A tyrosine in a loop of the target, a nuclear transport factor 2 family protein from Kribbella, stood out in this site: the starting nanobody met it with all three complementarity-determining regions (CDRs) and its framework. No binder was made or assayed; all structures and outcomes were computed.

Target sequence: MTATETLLELEDQLWRANREGDGSFYAHWLREDALAVSKYGIIDKAAAVPGIQANHSPYLRTPRTDEKVIIVDENTAVITYRVEVTVLLDGQEAQFPSYASTVWNNTSGDWRVVFHQQTAL

Starting nanobody: EVQLVESGGGLVQPGGSLTLSCAASGFTVSRYAMAWYRQAPGKKRELVAFIGTDGSTEYMDSVKGRFTISRDNAKNSVYLQMNSLRAEDTAVYYCAAMLSFPGSLSWGQGTLVTVSS

The two are predicted to dock like this:
Amino acid sequence: MTATETLLELEDQLWRANREGDGSFYAHWLREDALAVSKYGIIDKAAAVPGIQANHSPYLRTPRTDEKVIIVDENTAVITYRVEVTVLLDGQEAQFPSYASTVWNNTSGDWRVVFHQQTAL
Amino acid sequence: EVQLVESGGGLVQPGGSLTLSCAASGFTVSRYAMAWYRQAPGKKRELVAFIGTDGSTEYMDSVKGRFTISRDNAKNSVYLQMNSLRAEDTAVYYCAAMLSFPGSLSWGQGTLVTVSS
Repeated sequence: MTATETLLELEDQLWRANREGDGSFYAHWLREDALAVSKYGIIDKAAAVPGIQANHSPYLRTPRTDEKVIIVDENTAVITYRVEVTVLLDGQEAQFPSYASTVWNNTSGDWRVVFHQQTAL
Repeated sequence: EVQLVESGGGLVQPGGSLTLSCAASGFTVSRYAMAWYRQAPGKKRELVAFIGTDGSTEYMDSVKGRFTISRDNAKNSVYLQMNSLRAEDTAVYYCAAMLSFPGSLSWGQGTLVTVSS
């Protein structure tokens, strides 16, 4: 598999882990210094792992579109896309679109997330 | 398990006030950004106010000066003080927490606010 194909599969698994509350995925695949930034502020790995384990409001769907992979060098890549999260609230679906970017780095031996940005639309 | 339980909704006349409460369990509200959203019938859910982990607050333009979001860490709760209520504020109001990334909001069940003369 190409690096691009590998990274797209990892990004898909990140969103699967999000939907399923898979804290083990986050604990392994987030680098220790990973940060995520949005209009809500900054969250680090120490908050993100227990936060996702505690989240029992599963997303129904998290489709991504307009995916692009930027190979920065042999150790660093950026993935960008549009994502639309669907949740079920009181029997009704609600959708929340965003543009997102994730930075992956492999200097530790495996590709791991170092940064994620979401811009709510 | 995470739970967000809203309360304080009801029927109020235009110009009136309500305080919405959100009791959280299963996580510490001070570690995460917290928000109030609302959804009127036939409309998309919209962000009303949020409070960041550093205590910073932001409001949608139409509620600035009328609504105040606050957090009580000792009670693990978030509040929305709503003053000078208008008919267009009628909606179900939802408490939400940004528990993780990417984009992991957890939601409460909602509390109905009806502003009617």

Numbering is sequential along each chain and follows no antibody scheme. That tyrosine was target Tyr40. Substitutions were made in the template, meaning the best binder so far.

## Variant 1

Changing glycine 52 to isoleucine and leucine 99 to tyrosine appeared to lower predicted affinity. In the template, CDR2 Gly52 grazed target Tyr40, and CDR3 Leu99 lay against target Gly51 and Asn55. The variant could not be placed reliably, so contacts offered no explanation and neither substitution could be singled out.

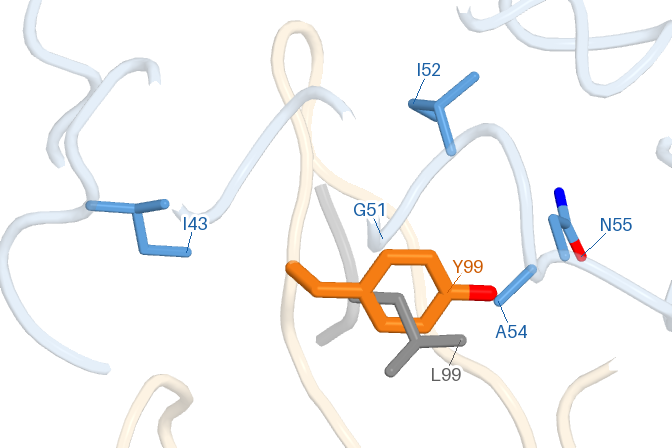
Leucine 99 to tyrosine, with the old side chain gray, the new one orange, and target residues, including Gly51 and Asn55, blue. Here and below, any dashes link polar atoms that lie close in one sampled model; some don't hold up in repeat predictions, and the text doesn't count them.

## Variant 2

Carrying methionine 98 to isoleucine and proline 102 to leucine, both in CDR3, the binder was predicted to attach more firmly and became the template. Position 98 still touched target Tyr40. Leu102 kept the proline's packing against target Trp15, Asn18 and His116 and added Leu14, while its backbone hydrogen-bonded to Tyr59 and Gln118 instead of Asn18. Binder Ser100 left target Ala48 and Ile52 to bond with Asn18. Fuller hydrophobic packing may have helped, but neither substitution was examined alone.

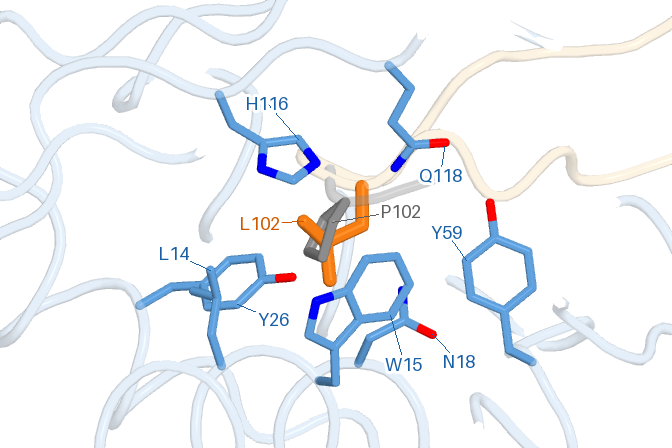
Proline 102 to leucine, with target Leu14, Trp15, Asn18, Tyr59, His116 and Gln118.

## Variant 3

Introducing tyrosine 32 to valine gave much looser modelled binding. This CDR1 tyrosine had rested on target Ile43, Ala47 and Gly51, hydrogen-bonding to the backbones of the last two. Valine, shorter and without a hydroxyl, made no lasting contact. Binder Arg31 also lost its bond to target Ala46, and binder Leu99 its contact with Asn55, suggesting that the tyrosine steadied its surroundings.

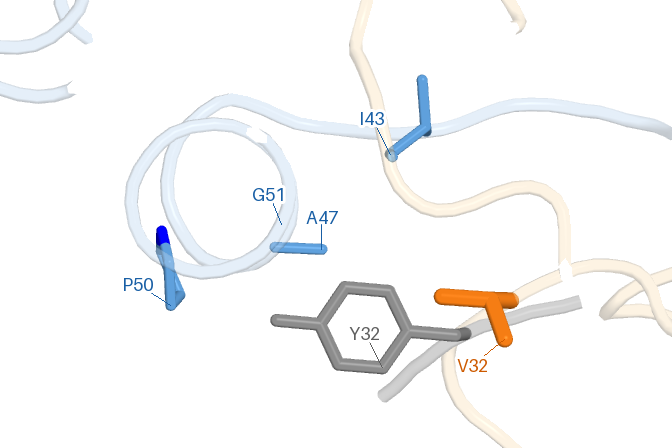
Tyrosine 32 to valine, with target Ile43, Ala47, Pro50 and Gly51.

## Variant 4

Predicted binding after tyrosine 32 to tryptophan and leucine 99 to valine was weaker. Each new side chain touched only target Gly51, and the hydrogen bonds from binder positions 32 and 100 disappeared. An aromatic ring alone may not have replaced tyrosine, although this pair could not separate the two effects.

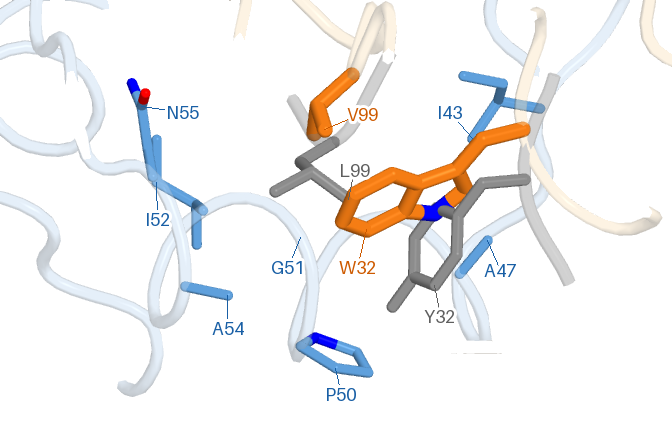
Tyrosine 32 to tryptophan and leucine 99 to valine, with target Ile43, Ala47, Gly51 and Asn55.

## Variant 5

For serine 104 to arginine, modelling indicated essentially unaltered binding, and the template was kept. The CDR3 serine had hydrogen-bonded to target Asn18, Asn55 and, through its backbone, Tyr59. Arginine bonded to the backbones of target Asn18, Arg19 and Ser57 and lay along Asn55 and Tyr59. One polar network apparently compensated for the other.

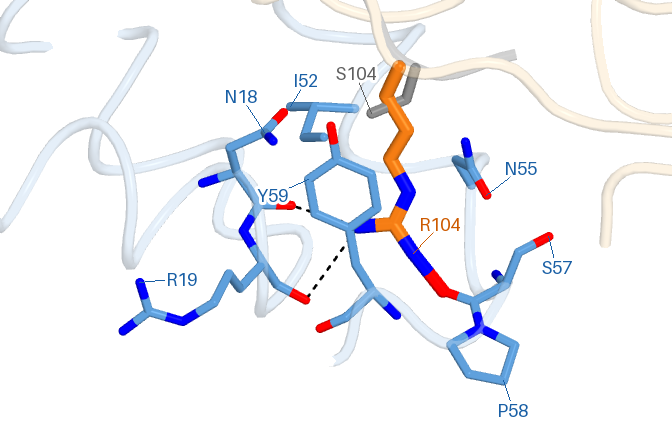
Serine 104 to arginine, with target Asn18, Arg19, Asn55, Ser57 and Tyr59.

## Variant 6

With serine 104 to proline, the binder was expected to be looser than the template. Proline kept the backbone bond to target Tyr59 but had no hydroxyl for Asn18 or Asn55, which probably contributed. Its rigid ring may also have disturbed CDR3, where Leu99 and Leu102 each lost an interaction.

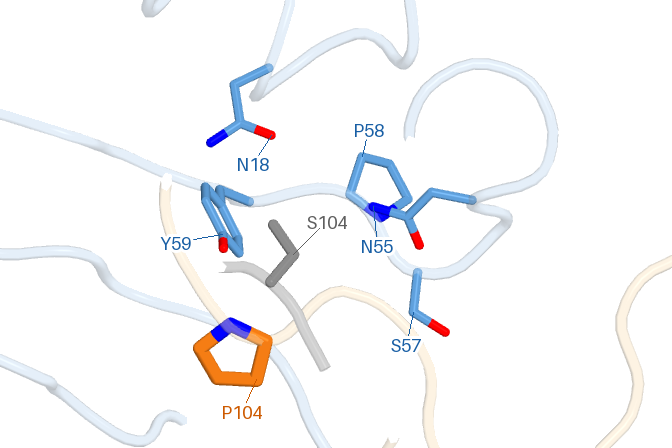
Serine 104 to proline, with target Asn18, Asn55 and Tyr59.

## Variant 7

Leucine 99 to valine alone seemed to leave predicted affinity about where it was, and leucine was retained. The smaller aliphatic side chain still reached target Gly51 and Asn55. This pointed to tryptophan 32 as the likelier liability in variant 4.

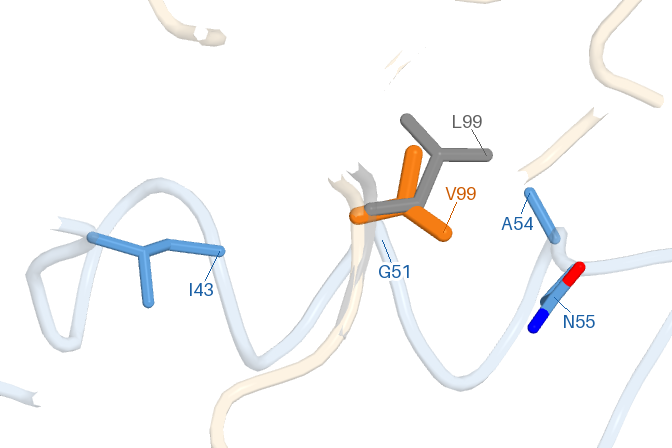
Leucine 99 to valine, with target Ile43, Gly51, Ala54 and Asn55.

## Variant 8

Bearing phenylalanine 50 to tyrosine and serine 104 to methionine, the binder was predicted to hold less firmly. In CDR2, Tyr50 stayed against target Tyr40, and it also touched Lys39 and bonded to its backbone. Met104 contacted target Asn18, Asn55 and Tyr59 without the serine's hydrogen bonds. A nonpolar side chain among polar partners was a plausible cause, though not an isolated one.

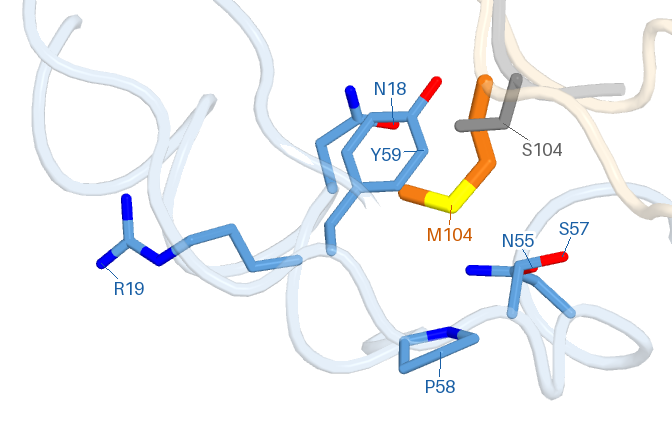
Serine 104 to methionine, with target Asn18, Asn55 and Tyr59.

## Variant 9

When serine 100 to phenylalanine was introduced, computed binding loosened. The ring traded the hydrogen bond to target Asn18 for packing against Ala36, Ser38 and Ile43. Binder Tyr32 lost target Ile43, and framework Tyr37 lost its bond to target Tyr40, suggesting that the added bulk shifted the binder.

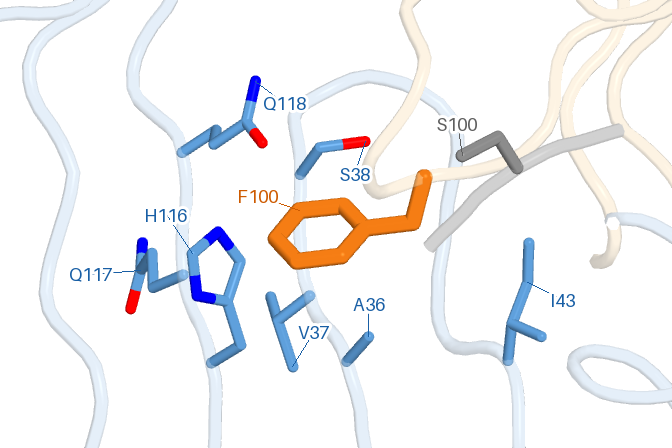
Serine 100 to phenylalanine, with the old binder superposed on the new pose beside target Ala36, Ser38 and Ile43.

## Variant 10

After phenylalanine 101 to proline, modelled binding was weaker. The CDR3 ring had occupied a largely hydrophobic pocket of target Tyr26, Leu30, Ala34, Leu35, Ala36, Ala48, Val113 and His116. Proline reached only Ala36 and Ile43, presumably leaving the pocket underfilled. Binder Ser100 and Ser104 also lost their bonds to target Asn18.

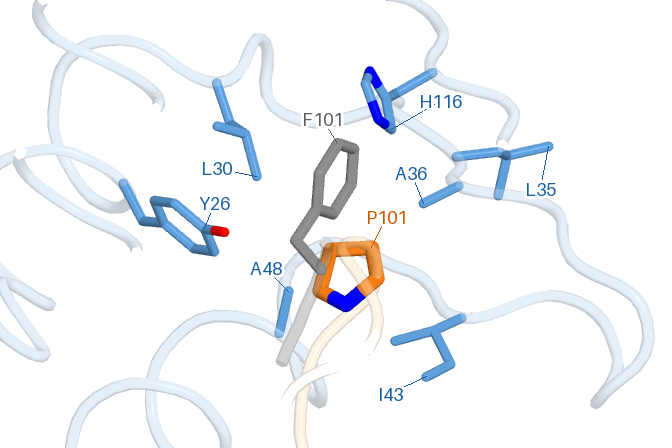
Phenylalanine 101 to proline, with target Tyr26, Leu30, Ala36, Ile43 and His116.

## Variant 11

For leucine 105 to methionine, the prediction was improved binding, and this variant became the template. Both CDR3 side chains leaned on target Tyr40, so the contacts did not explain the gain. Flexible, unbranched methionine may have fitted the ring more closely.

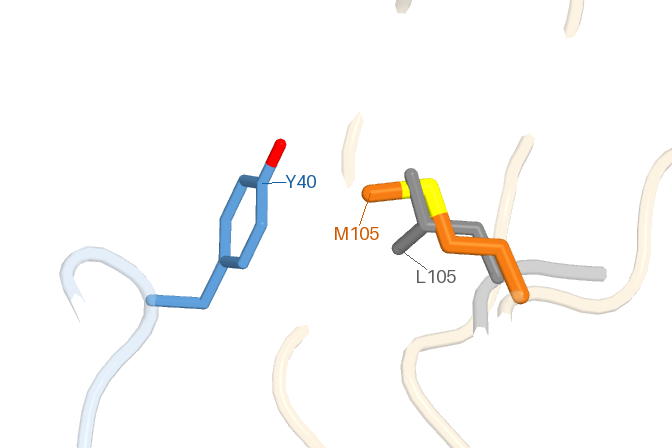
Leucine 105 to methionine, with target Tyr40.

## Variant 12

With tyrosine 32 to aspartate and leucine 99 to glutamate, the binder was expected to be far looser than the template. Asp32 kept none of the tyrosine's hold on target Ile43, Ala47 and Gly51. Glu99 gave up packing against Gly51 and Asn55 and merely brushed that region. Carboxylates are costly to remove from water and probably suited this uncharged surface poorly, although their separate effects were unresolved.

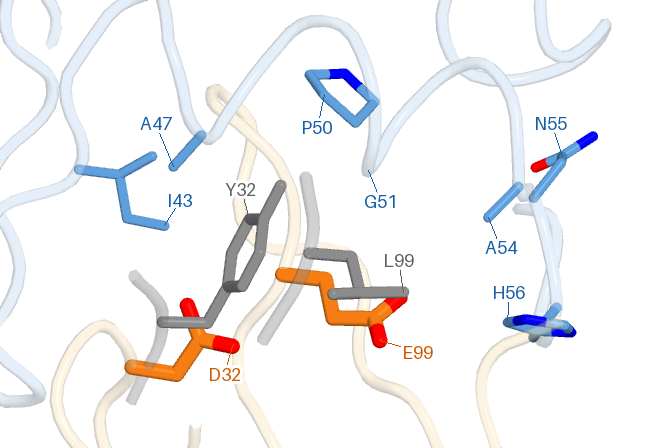
Tyrosine 32 to aspartate and leucine 99 to glutamate, with target Ile43, Ala47, Gly51 and Asn55.

## Variant 13

Serine 106 to tyrosine appeared to reduce computed affinity. The CDR3 serine had only skimmed target Asn55 and Ser57, whereas tyrosine settled against His56. Nothing else changed, leaving the decline unexplained by contacts.

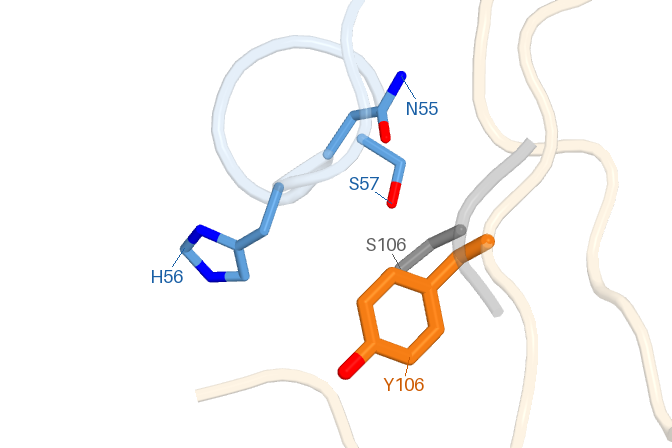
Serine 106 to tyrosine, with target Asn55, His56 and Ser57.

## Variant 14

Carrying phenylalanine 50 to valine, the binder was predicted to attach about as firmly, and the template stood. Valine lost target Lys39 but kept Tyr40, so an aromatic ring seemed dispensable here. Elsewhere, binder Ser106 gained a bond to target Asn55, while binder Leu102 lost contact with Asn18.

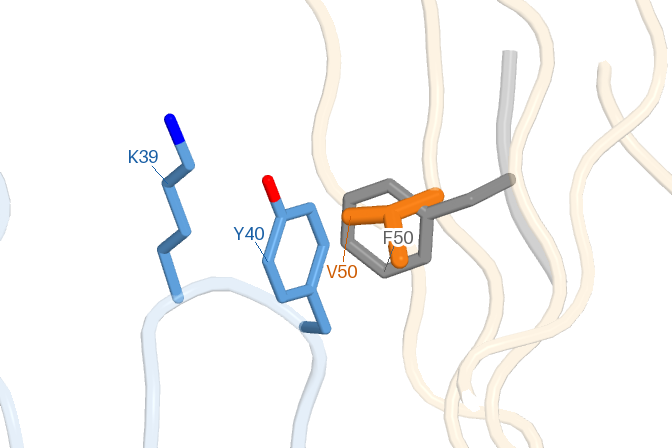
Phenylalanine 50 to valine, with target Lys39 and Tyr40.

## Variant 15

Introducing serine 100 to methionine produced looser predicted binding. Methionine lay against target Gly51, Ile52 and Asn55 but forfeited the serine's bond to Asn18. Binder Tyr32 again lost target Ile43, and binder Ser104 its bond to Asn55. Even a flexible hydrophobic side chain apparently crowded its neighbours.

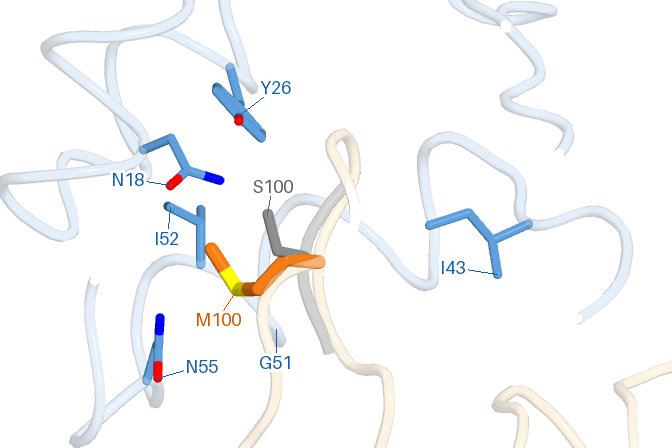
Serine 100 to methionine, with target Asn18, Gly51, Ile52 and Asn55.

## Variant 16

Computed binding after leucine 102 to tryptophan was weaker. The indole kept the leucine's packing partners and added target Tyr26 and Leu30, but the backbone bond to Tyr59 was lost. Binder Phe101 also lost target Val113, suggesting that the adjacent rings competed for space.

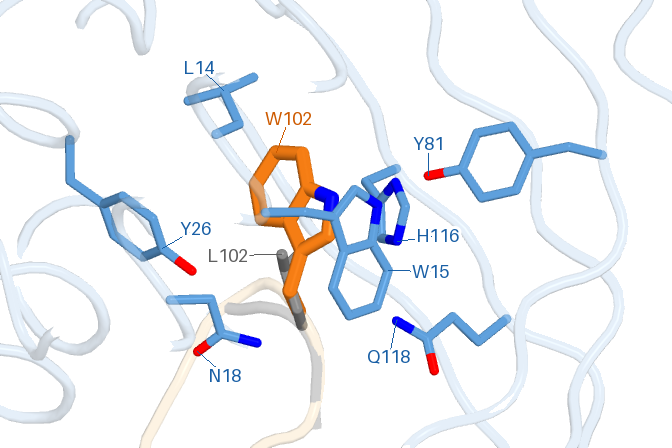
Leucine 102 to tryptophan, with target Leu14, Trp15, Asn18, Tyr26 and His116.

## Variant 17

For glycine 52 to threonine, modelling indicated improved binding, and the substitution was carried forward. Glycine had made no persistent contact, and threonine only grazed target Tyr40, too little to explain the gain. A modest side chain may have restrained CDR2, though the larger isoleucine, tried only in a pair, could not confirm this.

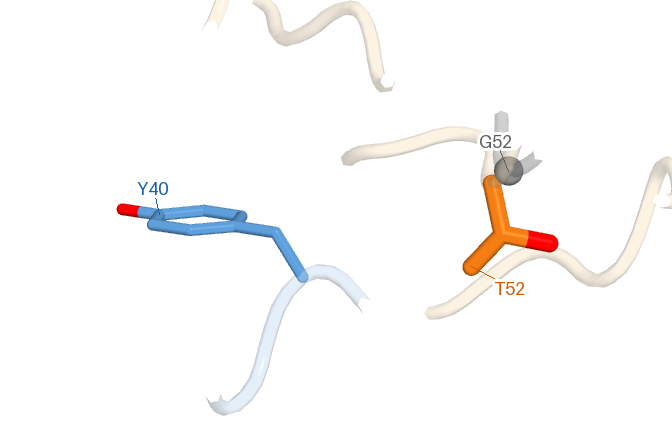
Glycine 52 to threonine, with target Tyr40.

## Variant 18

With serine 100 to isoleucine and serine 106 to glutamine, binding was expected to be far looser than the template's. The serines' hydrogen bonds to target Asn18 and Asn55 gave way to packing, by Ile100 against Ile43, Gly51 and Ile52 and by Gln106 against His56. CDR2 gained contacts, but binder Tyr32, Arg45 and Leu47 lost target Ile43, Leu89 and Tyr40, respectively. Both substitutions may have contributed, as each position had fared worse when enlarged alone.

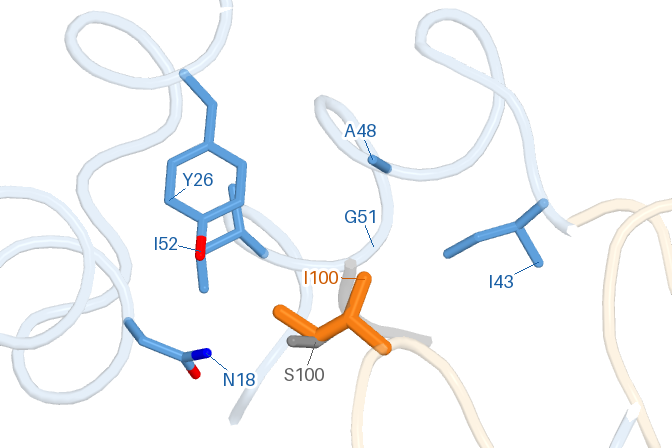
Serine 100 to isoleucine, with target Asn18, Ile43, Gly51 and Ile52.

## Final design and target preferences

Variant 17 ranked best, with predicted binding far stronger than that of the starting nanobody. It combined methionine 98 to isoleucine, proline 102 to leucine, leucine 105 to methionine and glycine 52 to threonine.

Final nanobody: EVQLVESGGGLVQPGGSLTLSCAASGFTVSRYAMAWYRQAPGKKRELVAFITTDGSTEYMDSVKGRFTISRDNAKNSVYLQMNSLRAEDTAVYYCAAILSFLGSMSWGQGTLVTVSS

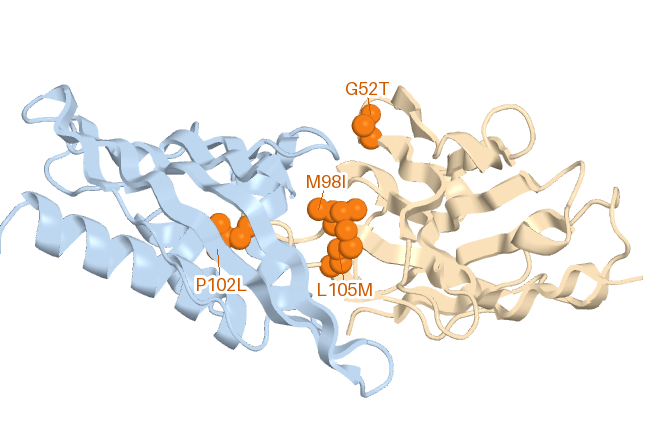
The final complex, with the target pale blue, the binder pale orange and side chains differing from the start as orange spheres.

The predictions favored a hydrophobic CDR3 tip, with Phe101 in the pocket around target Tyr26 and Leu30, and Leu102 against target Leu14 and Trp15. Beside it they favored hydrogen bonding to target Asn18 and Asn55, through small serines at binder positions 100 and 106 and serine or arginine at 104. The target helix bearing Ala47 and Gly51 was best served by binder Tyr32, with leucine or valine at 99. Around target Tyr40, the preferred binder had Ile98, Met105 and Thr52, with phenylalanine or valine at 50.

The predictions argued against replacing binder Tyr32, enlarging 100 or 106, and placing proline at 101 or 104, tryptophan at 102, or acidic residues at 32 and 99 together. Extra packing was generally a poor exchange when it cost an existing hydrogen bond.